# Tuning an antibody against a bacterial ABM domain protein

The target, a bacterial ABM domain-containing protein: MLVRIVKMSFEPTKIEEFLANFETVKEKIRNFEGCNFLELYRDQNTTNIFFTYSYWNSEDDLNNYRHSDLFNSVWAKTKPMFNAKPEAWSVDKIASLK

The starting antibody variable domains: VH: EVQLVQSGAEVKKPGSSVKVSCKASGGSTDSPLASWVRQAPGQGLEWMGGILLIFDETNYAQKFQGRVTITADESTSTAYMELSSLRSEDTAVYYCARLLKLDGGWRPSWGQGTLVTVSS VL: NFMLTQPHSVSESPGKTVTISCTRSSGSIGRNPVYWYQQRPGSAPTTVIYRNNKRPSGVPDRFSGSIDSSSNSASLTISGLKTEDEADYYCQSYGSSSTEMVFGGGTKLTVL

This is the structural model for those sequences.
């Protein structure tokens, strides 16, 4: 189980556009082969900062997503909306509590 | 319309370094991926490394670890590959390959290649 | 962590059909989409098939790609062979890292 965490910082005037775009693609991403979980978070204080958490069965599944039309089209559209370079981490889940 | 244009051929001495550029021009959308592949005379295609441009995540083939550095400049849509401590066996054509959106699909597109000749 | 194996050479007569195989050493051929490149002497590779079976515009419809899970292989099929099809052909899949390209050894196609 691979957890992919992405941090994004948007131009404030682009946030509504980003959210509208996310609404059109979120189910496509969630239903991509090997994806088990997808959430979008917004920082409560610095409200132009967003995070995605997604779970993947394997690195190979995430790499198939990275090479897909879906991933590349989403990032091509989203990239101009950033005001800082996004950051990402691929991490192992060490503990999980309900 | 988007094209990958690489820097020109170079003649280098053993022990030196070379830096090859690959610019995506004539278009709008940059792929988040760029890979570097080389081809020695009469040989097949050999992957050297690549970069996921959005996050600056780099991967290198074990054979080139410590000698290759791959970077990118997002503002110019240009990826770079630098190979150090050159040897005669590094004589090859160096290609960049990037996923580009063409005809509604994303697929690898190739630069024209950069011949690097390493000779004493 | 896999290899792609191609025949070193194939030959066939004009007007006939040739199939170039690409066999995966470990894991399923269907896990990672397969790409096919044509390379003429002195030229950069060009994509003739992407994502197993899709053809870029400008590539003749006599080029096709397929996957066979039973032999764990991909195939490039060229029907109605023309002398201009004489080239080297490479298969490729993306590997275990986000940018890794895994290439087959290449196949020299001769049209006799």
């Amino acid at each position: 189980m691979l957890v992919r965490i992405v941090k994004m910082s948007f131009e404030p005037t682009k946030i509504e556009e980003f959210l509208a775009n996310f609404e059109t693609v979120k189910e496509k991403i969630r239903n991509f082969e090997g994806c088990n979980f997808l959430e979008l978070y917004r920082d409560q204080n610095t409200t132009n900062i967003f995070f995605t958490y997604s779970y993947w069965n394997s690195e190979d599944d995430l790499n198939n997503y990275r090479h897909s039309d879906l991933f590349n089209s989403v990032w091509a559209k989203t990239k101009p909306m950033f005001n800082a370079k996004p950051e990402a981490w691929s991490v192992d889940k060490i503990a999980s509590l309900k | 319309e988007v094209q990958l244009v690489q820097s020109g051929a170079e003649v280098k001495k053993p022990g030196s370094s070379v830096k090859v550029s690959c610019k995506a021009s004539g278009g709008s959308t940059d792929s988040p991926l760029a890979s570097w592949v080389r081809q020695a005379p009469g040989q097949g295609l050999e992957w050297m490394g690549g970069i996921l441009l959005i996050f600056d995540e780099t991967n290198y083939a074990q054979k080139f670890q410590g000698r290759v550095t791959i970077t990118a400049d997002e503002s110019t849509s240009t990826a770079y590959m630098e190979l150090s401590s050159l040897r005669s066996e590094d004589t090859a054509v160096y290609y960049c390959a990037r996923l580009l959106k063409l005809d509604g699909g994303w697929r690898p597109s190739w630069g024209q290649g950069t011949l690097v000749t390493v000779s004493s | 962590n896999f290899m792609l194996t191609q025949p070193h050479s194939v030959s066939e007569s004009p007007g006939k059909t040739v199939t170039i195989s690409c066999t995966r050493s470990s894991g399923s051929i269907g896990r990672n989409p397969v790409y096919w490149y044509q390379q003429r002497p002195g030229s950069a590779p060009t994509t003739v098939i992407y994502r197993n079976n899709k053809r870029p515009s400008g590539v003749p419809d006599r080029f096709s790609g397929s996957i066979d899970s039973s032999s764990n292989s991909a195939s490039l099929t060229i029907s109605g062979l023309k002398t201009e099809d004489e080239a080297d052909y490479y298969c490729q899949s993306y590997g275990s890292s986000s940018t890794e390209m895994v290439f087959g050894g290449g196949t020299k196609l001769t049209v006799l």

The site spans a helical stretch of the target, from acidic E59, D60 and D61 past R66 and H67 to aromatic F71 and W75. It continues over K85 and P86 to strand residues R4, V6, E87 and A88. The light chain faces the acidic end, and the heavy chain covers most of the rest.

Numbering is sequential along each chain rather than by an antibody scheme. All structures and binding outcomes here are computed predictions, and none has been measured.

Round 1. Heavy-chain S31→Q + F55→E decreases predicted affinity. Heavy-chain F55, in CDR-H2, lies against target V6, W75, P86, E87 and A88. Glutamate keeps only A88 of these, while forming salt bridges with target R4 and R66. The new charge pairs probably cannot replace the ring's packing, though heavy-chain position 31 also loses a faint contact with target N72.

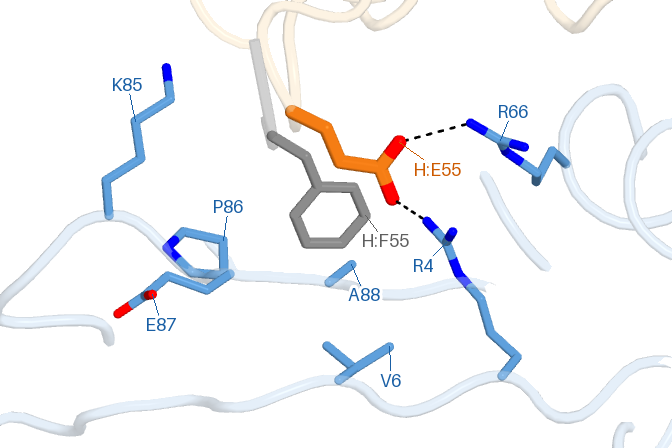
Heavy-chain F55→E near target R4, V6, R66 and P86, with the old side chain gray, the new one orange and target residues blue. Throughout, dashed lines are the polar contacts of just the one model drawn; only those that persist from model to model count as bonds in the text.

Round 2. Heavy-chain W106→F + light-chain N32→R leaves predicted affinity about the same. The smaller CDR-H3 ring still meets target N72 and S73, but loses D69, A76 and the hydrogen bond to S73. The CDR-L1 arginine adds a salt bridge to target D60, so a loss and a gain may be cancelling.

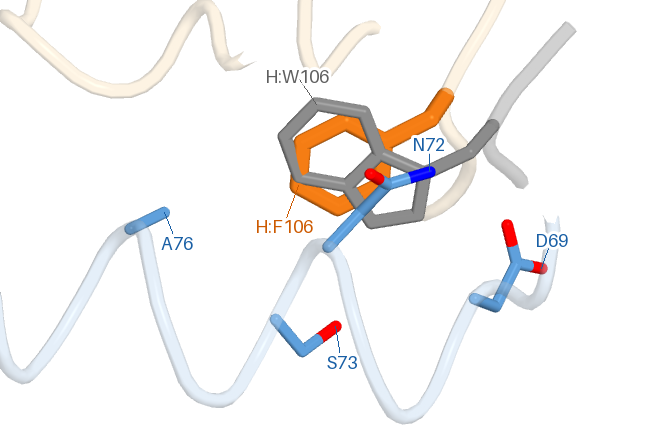
Heavy-chain W106→F beside target D69, N72, S73 and A76.

Round 3. Heavy-chain I54→R + light-chain R31→P comes out far behind in the prediction. In the baseline, heavy-chain I54 rests against target W75 and P86, while light-chain R31 pairs with target D60. The variant cannot be placed reliably. Putting charge on a hydrophobic patch and removing a salt bridge are both plausible causes.

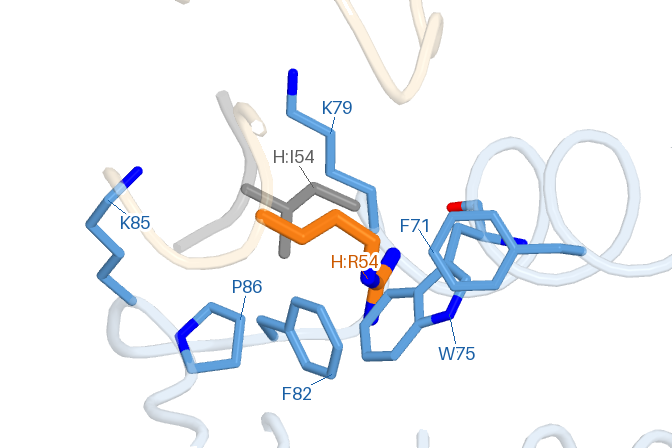
Heavy-chain I54→R, overlaid on the baseline pose, near target W75, F82 and P86.

Round 4. With light-chain T99→N, predicted affinity increases, and this becomes the baseline. The CDR-L3 threonine has no stable contact, whereas asparagine grazes target N63 and H67. Neighbouring light-chain S98 loses a backbone hydrogen bond to target H67. These small shifts do not explain the gain.

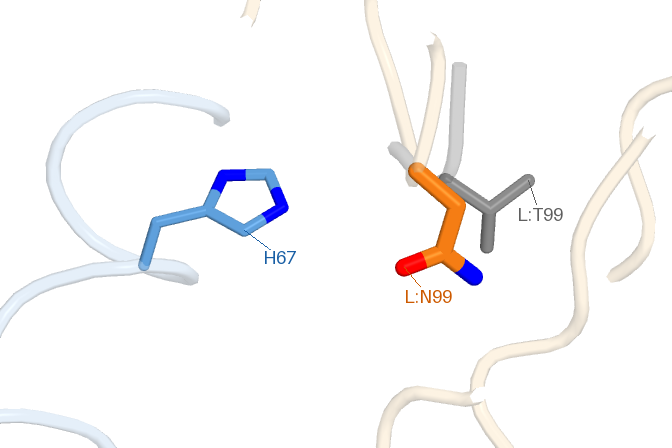
Light-chain T99→N beside target H67.

Round 5. The predicted effect of light-chain N32→D is strongly negative. Asparagine hydrogen-bonds to target D60 and N64, and aspartate keeps only the bond to N64. The two side chains are nearly the same size, so the likely problem is replacing a hydrogen-bond donor with a negative charge beside an acidic partner.

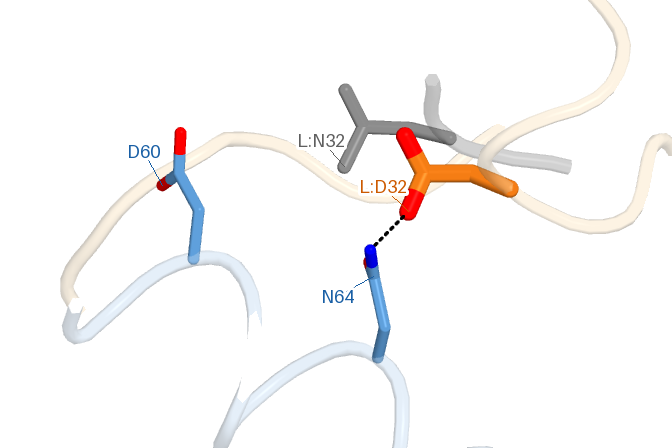
Light-chain N32→D with target D60 and N64.

Round 6. Heavy-chain W106→R + light-chain S98→N sharply decreases predicted affinity. Tryptophan spans target D69, N72, S73 and A76, but arginine reaches only N72. The new light-chain asparagine makes hydrogen bonds with target E59 and R66, apparently too little to offset the loss of the broad ring.

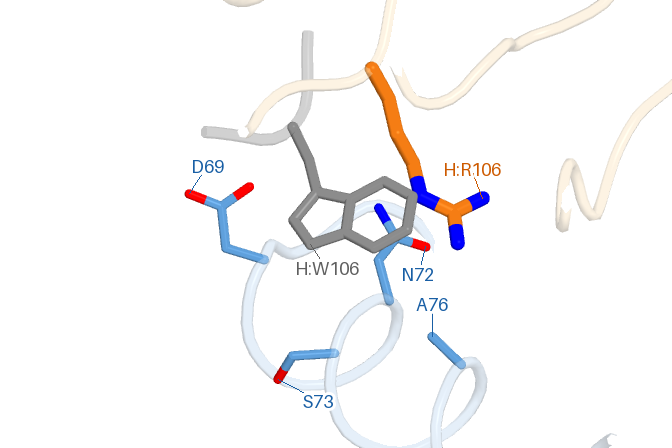
Heavy-chain W106→R near target D69, N72, S73 and A76.

Round 7. Heavy-chain S31→R + E57→P falls far behind in the prediction. In the current baseline, the serine hydrogen-bonds to target N72 and the glutamate forms salt bridges with target R4 and R66. No dependable pose emerges for the variant. Both mutations make the antibody more positive near basic target residues, which may hurt, and proline could also distort CDR-H2.

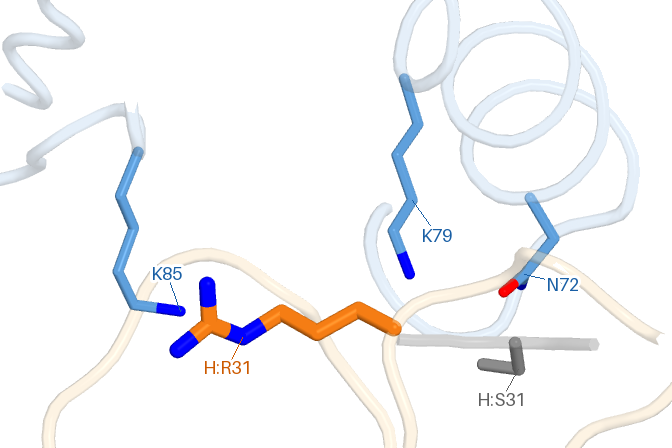
Heavy-chain S31→R, overlaid on the baseline pose, with target N72, K79 and K85.

Round 8. For heavy-chain D56→W + light-chain Y94→F, the predicted effect is negative. Tryptophan still touches target K85 but cannot form the aspartate's salt bridge. That lysine also loses its backbone hydrogen bonds with heavy-chain L53 and I54 and its salt bridge with heavy-chain E74. The light-chain ring stays against target H67, so the heavy-chain mutation is the likelier cause.

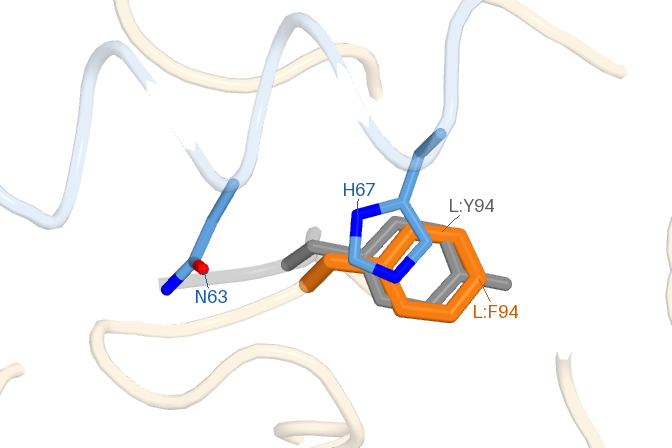
Light-chain Y94→F beside target N63 and H67.

Round 9. Heavy-chain P32→L comes out level in the prediction and is not kept. In CDR-H1, proline contacts target F71 and W75, while leucine contacts N72 and W75. Target A76 meanwhile passes from heavy-chain T29 to heavy-chain D30. It looks like an even trade.

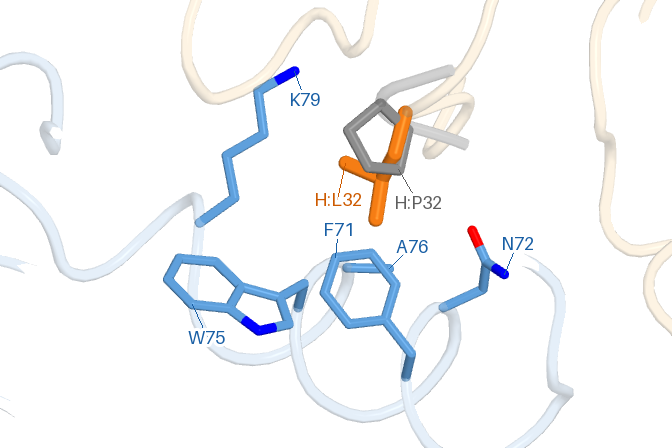
Heavy-chain P32→L among target F71, N72, W75 and A76.

Round 10. After heavy-chain S31→E + I54→Q, predicted affinity decreases steeply. Glutamate loses the serine's hydrogen bond to target N72. Glutamine touches target F71 and W75, but gives up the isoleucine's contacts with K79 and P86 and its backbone bond to K85. A polar amide probably suits this largely hydrophobic spot poorly, though either mutation could contribute.

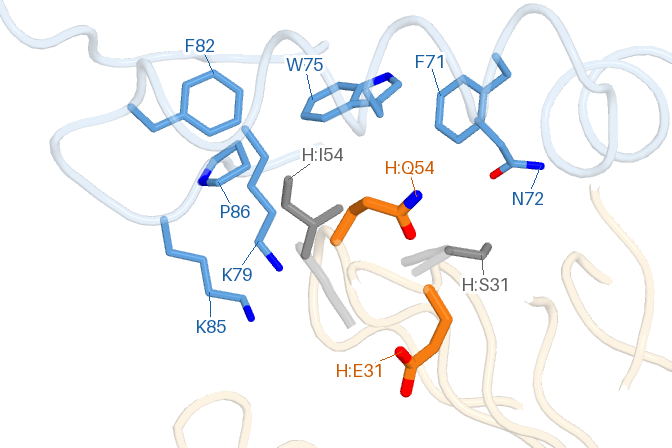
Heavy-chain S31→E + I54→Q near target F71, N72, W75, K85 and P86.

Round 11. Heavy-chain P32→L + L53→E comes out ahead in the prediction, and both mutations join the baseline. The new leucine repeats its contacts from round 9, where it made no difference alone. That points to the glutamate, by itself or in combination. It simply keeps the existing backbone bond to target K85, so direct contacts offer no explanation, although longer-range attraction to that lysine is possible.

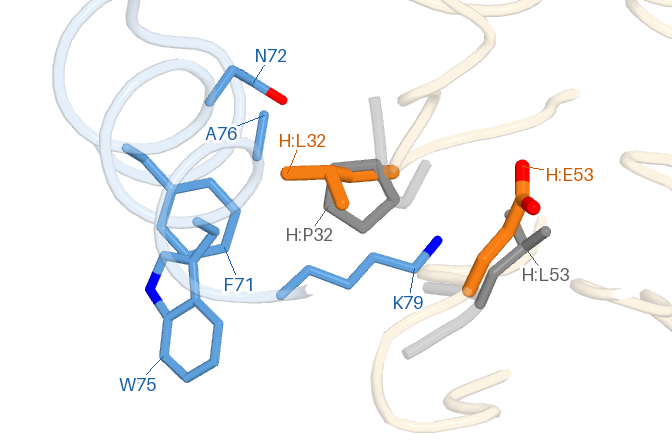
Heavy-chain P32→L + L53→E with target F71, N72, W75 and K79.

Round 12. Light-chain P33→M has a neutral predicted effect, and the baseline stands. This CDR-L1 proline only brushes target N64, and methionine finds no lasting partner. The position seems too peripheral for the swap to matter.

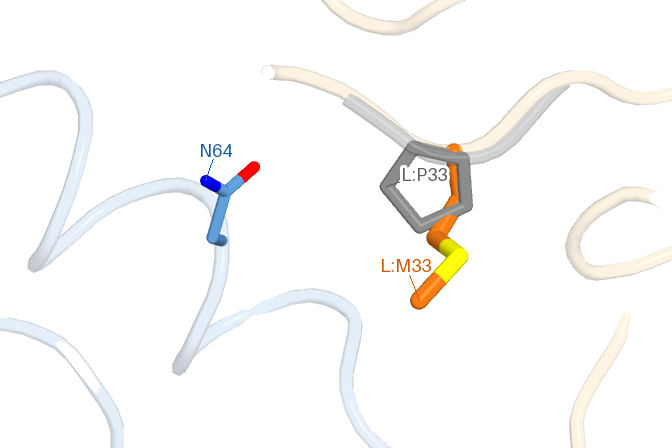
Light-chain P33→M near target N64.

Round 13. With heavy-chain F55→I + light-chain Y94→W, predicted affinity decreases. Isoleucine holds on to target P86 but loses V6, W75, E87 and A88, while the larger light-chain ring still meets target H67. Together with round 1, this suggests that heavy-chain position 55 needs the reach of an aromatic ring as well as hydrophobicity.

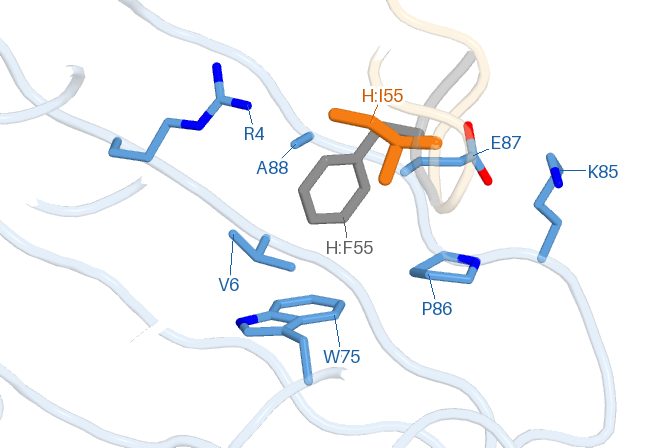
Heavy-chain F55→I among target V6, W75, P86, E87 and A88.

Round 14. The predicted effect of heavy-chain L33→H + light-chain N32→K is positive, making this the baseline. The CDR-H1 leucine only skims target H67, whereas histidine lies against R66 and hydrogen-bonds to its backbone and to N72. The lysine forms a salt bridge with target D60 and preserves the hydrogen bond to N64. Both look useful, and their shares cannot be separated.

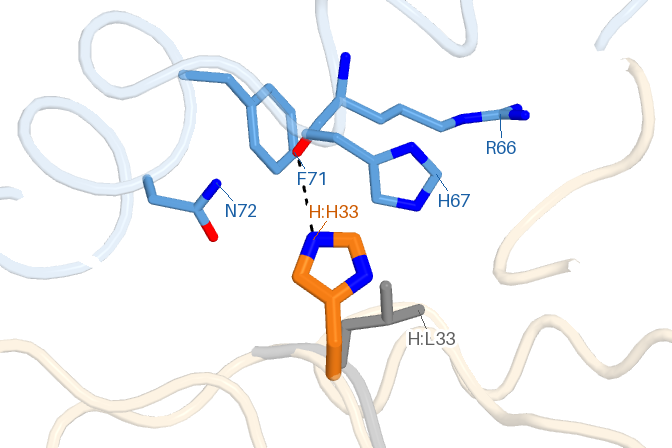
Heavy-chain L33→H with target R66, H67, F71 and N72.

Round 15. Heavy-chain W106→T lands far behind in the prediction, with no trustworthy placement on the target. Threonine is presumably too small to cover target D69, N72, S73 and A76 as tryptophan does. Because this mutation comes alone, it ties the loss to this position more firmly than round 6 can.

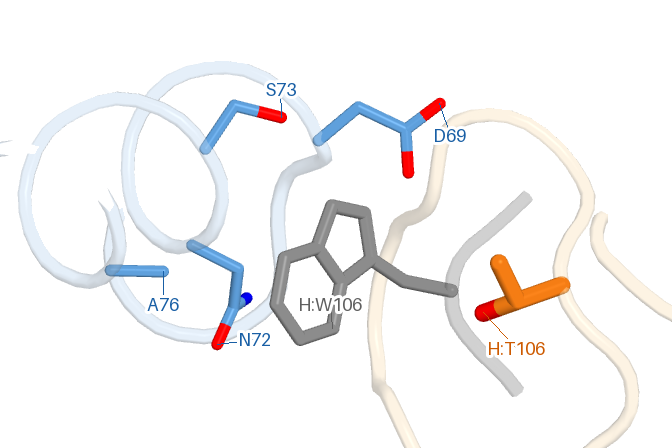
Heavy-chain W106→T, overlaid on the baseline pose, beside target D69, N72, S73 and A76.

Round 16. Light-chain G95→F + S97→N decreases predicted affinity. Phenylalanine, like glycine, hardly reaches target D60, while asparagine gains a backbone hydrogen bond to it. Between them, light-chain S96 loses its contact with target D60 and its backbone bond to N63. Heavy-chain H33 also loses its bond to target N72. The added bulk may shift CDR-L3.

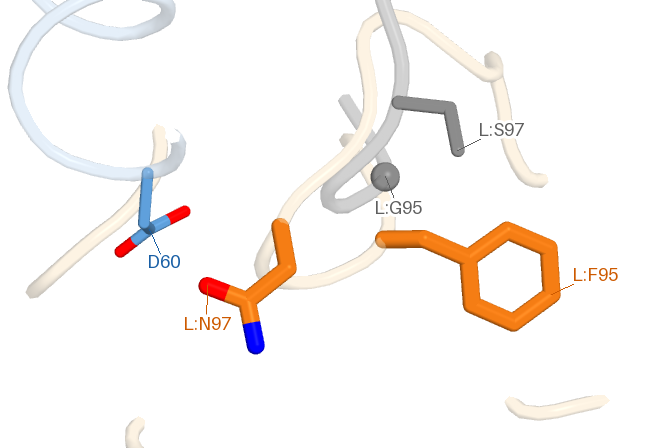
Light-chain G95→F + S97→N near target D60, with the baseline overlaid on the new pose.

Round 17. Heavy-chain H33→L + light-chain S98→P comes out behind in the prediction. Going back to leucine removes the hydrogen bonds to target R66 and N72, while proline settles against target N63. This fits a useful role for the histidine, although proline may carry its own cost by stiffening CDR-L3.

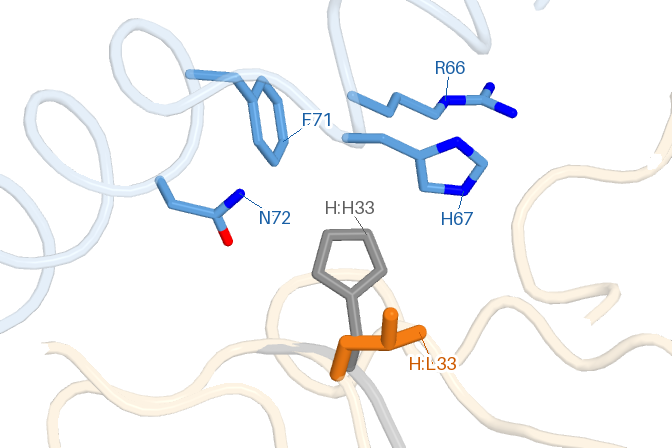
Heavy-chain H33→L with target R66, H67, F71 and N72.

The best design is the baseline from round 14, which is far ahead of the start in predicted affinity. It carries heavy-chain P32→L + L33→H + L53→E and light-chain N32→K + T99→N.

Its sequences: VH: EVQLVQSGAEVKKPGSSVKVSCKASGGSTDSLHASWVRQAPGQGLEWMGGILEIFDETNYAQKFQGRVTITADESTSTAYMELSSLRSEDTAVYYCARLLKLDGGWRPSWGQGTLVTVSS VL: NFMLTQPHSVSESPGKTVTISCTRSSGSIGRKPVYWYQQRPGSAPTTVIYRNNKRPSGVPDRFSGSIDSSSNSASLTISGLKTEDEADYYCQSYGSSSNEMVFGGGTKLTVL

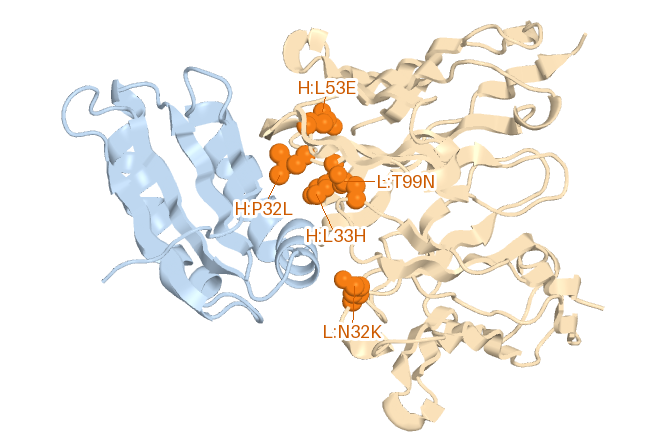
The final complex, with the target pale blue, the antibody pale orange and side chains that differ from the start as orange spheres.

For this target, the predictions favor three large nonpolar side chains on the heavy chain. W106 lies along the target helix around N72 and S73, I54 sits against target W75, F82 and P86, and F55 reaches target V6 and A88. Phenylalanine may be tolerable at heavy-chain position 106, but it appears only alongside another mutation. Nearby, a hydrogen-bonding histidine seems to suit heavy-chain position 33.

Around that core, the predictions favor complementary charge. Acidic heavy-chain D56, E57 and framework E74 pair with the basic set of target R4, R66, K79 and K85, and glutamate is also favored at heavy-chain position 53. Basic light-chain R31 and K32 face the acidic patch around target D60. Light-chain Y94 supplies a ring against target H67, and asparagine is preferred to threonine at light-chain position 99, for unclear reasons.

The clearest things to avoid are an acid at light-chain position 32 and a small side chain at heavy-chain position 106. With less certainty, since the mutations come in pairs, the predictions also disfavor polar residues at heavy-chain position 54, losing the ring at 55, removing the acids at 56 and 57, and crowding CDR-L3.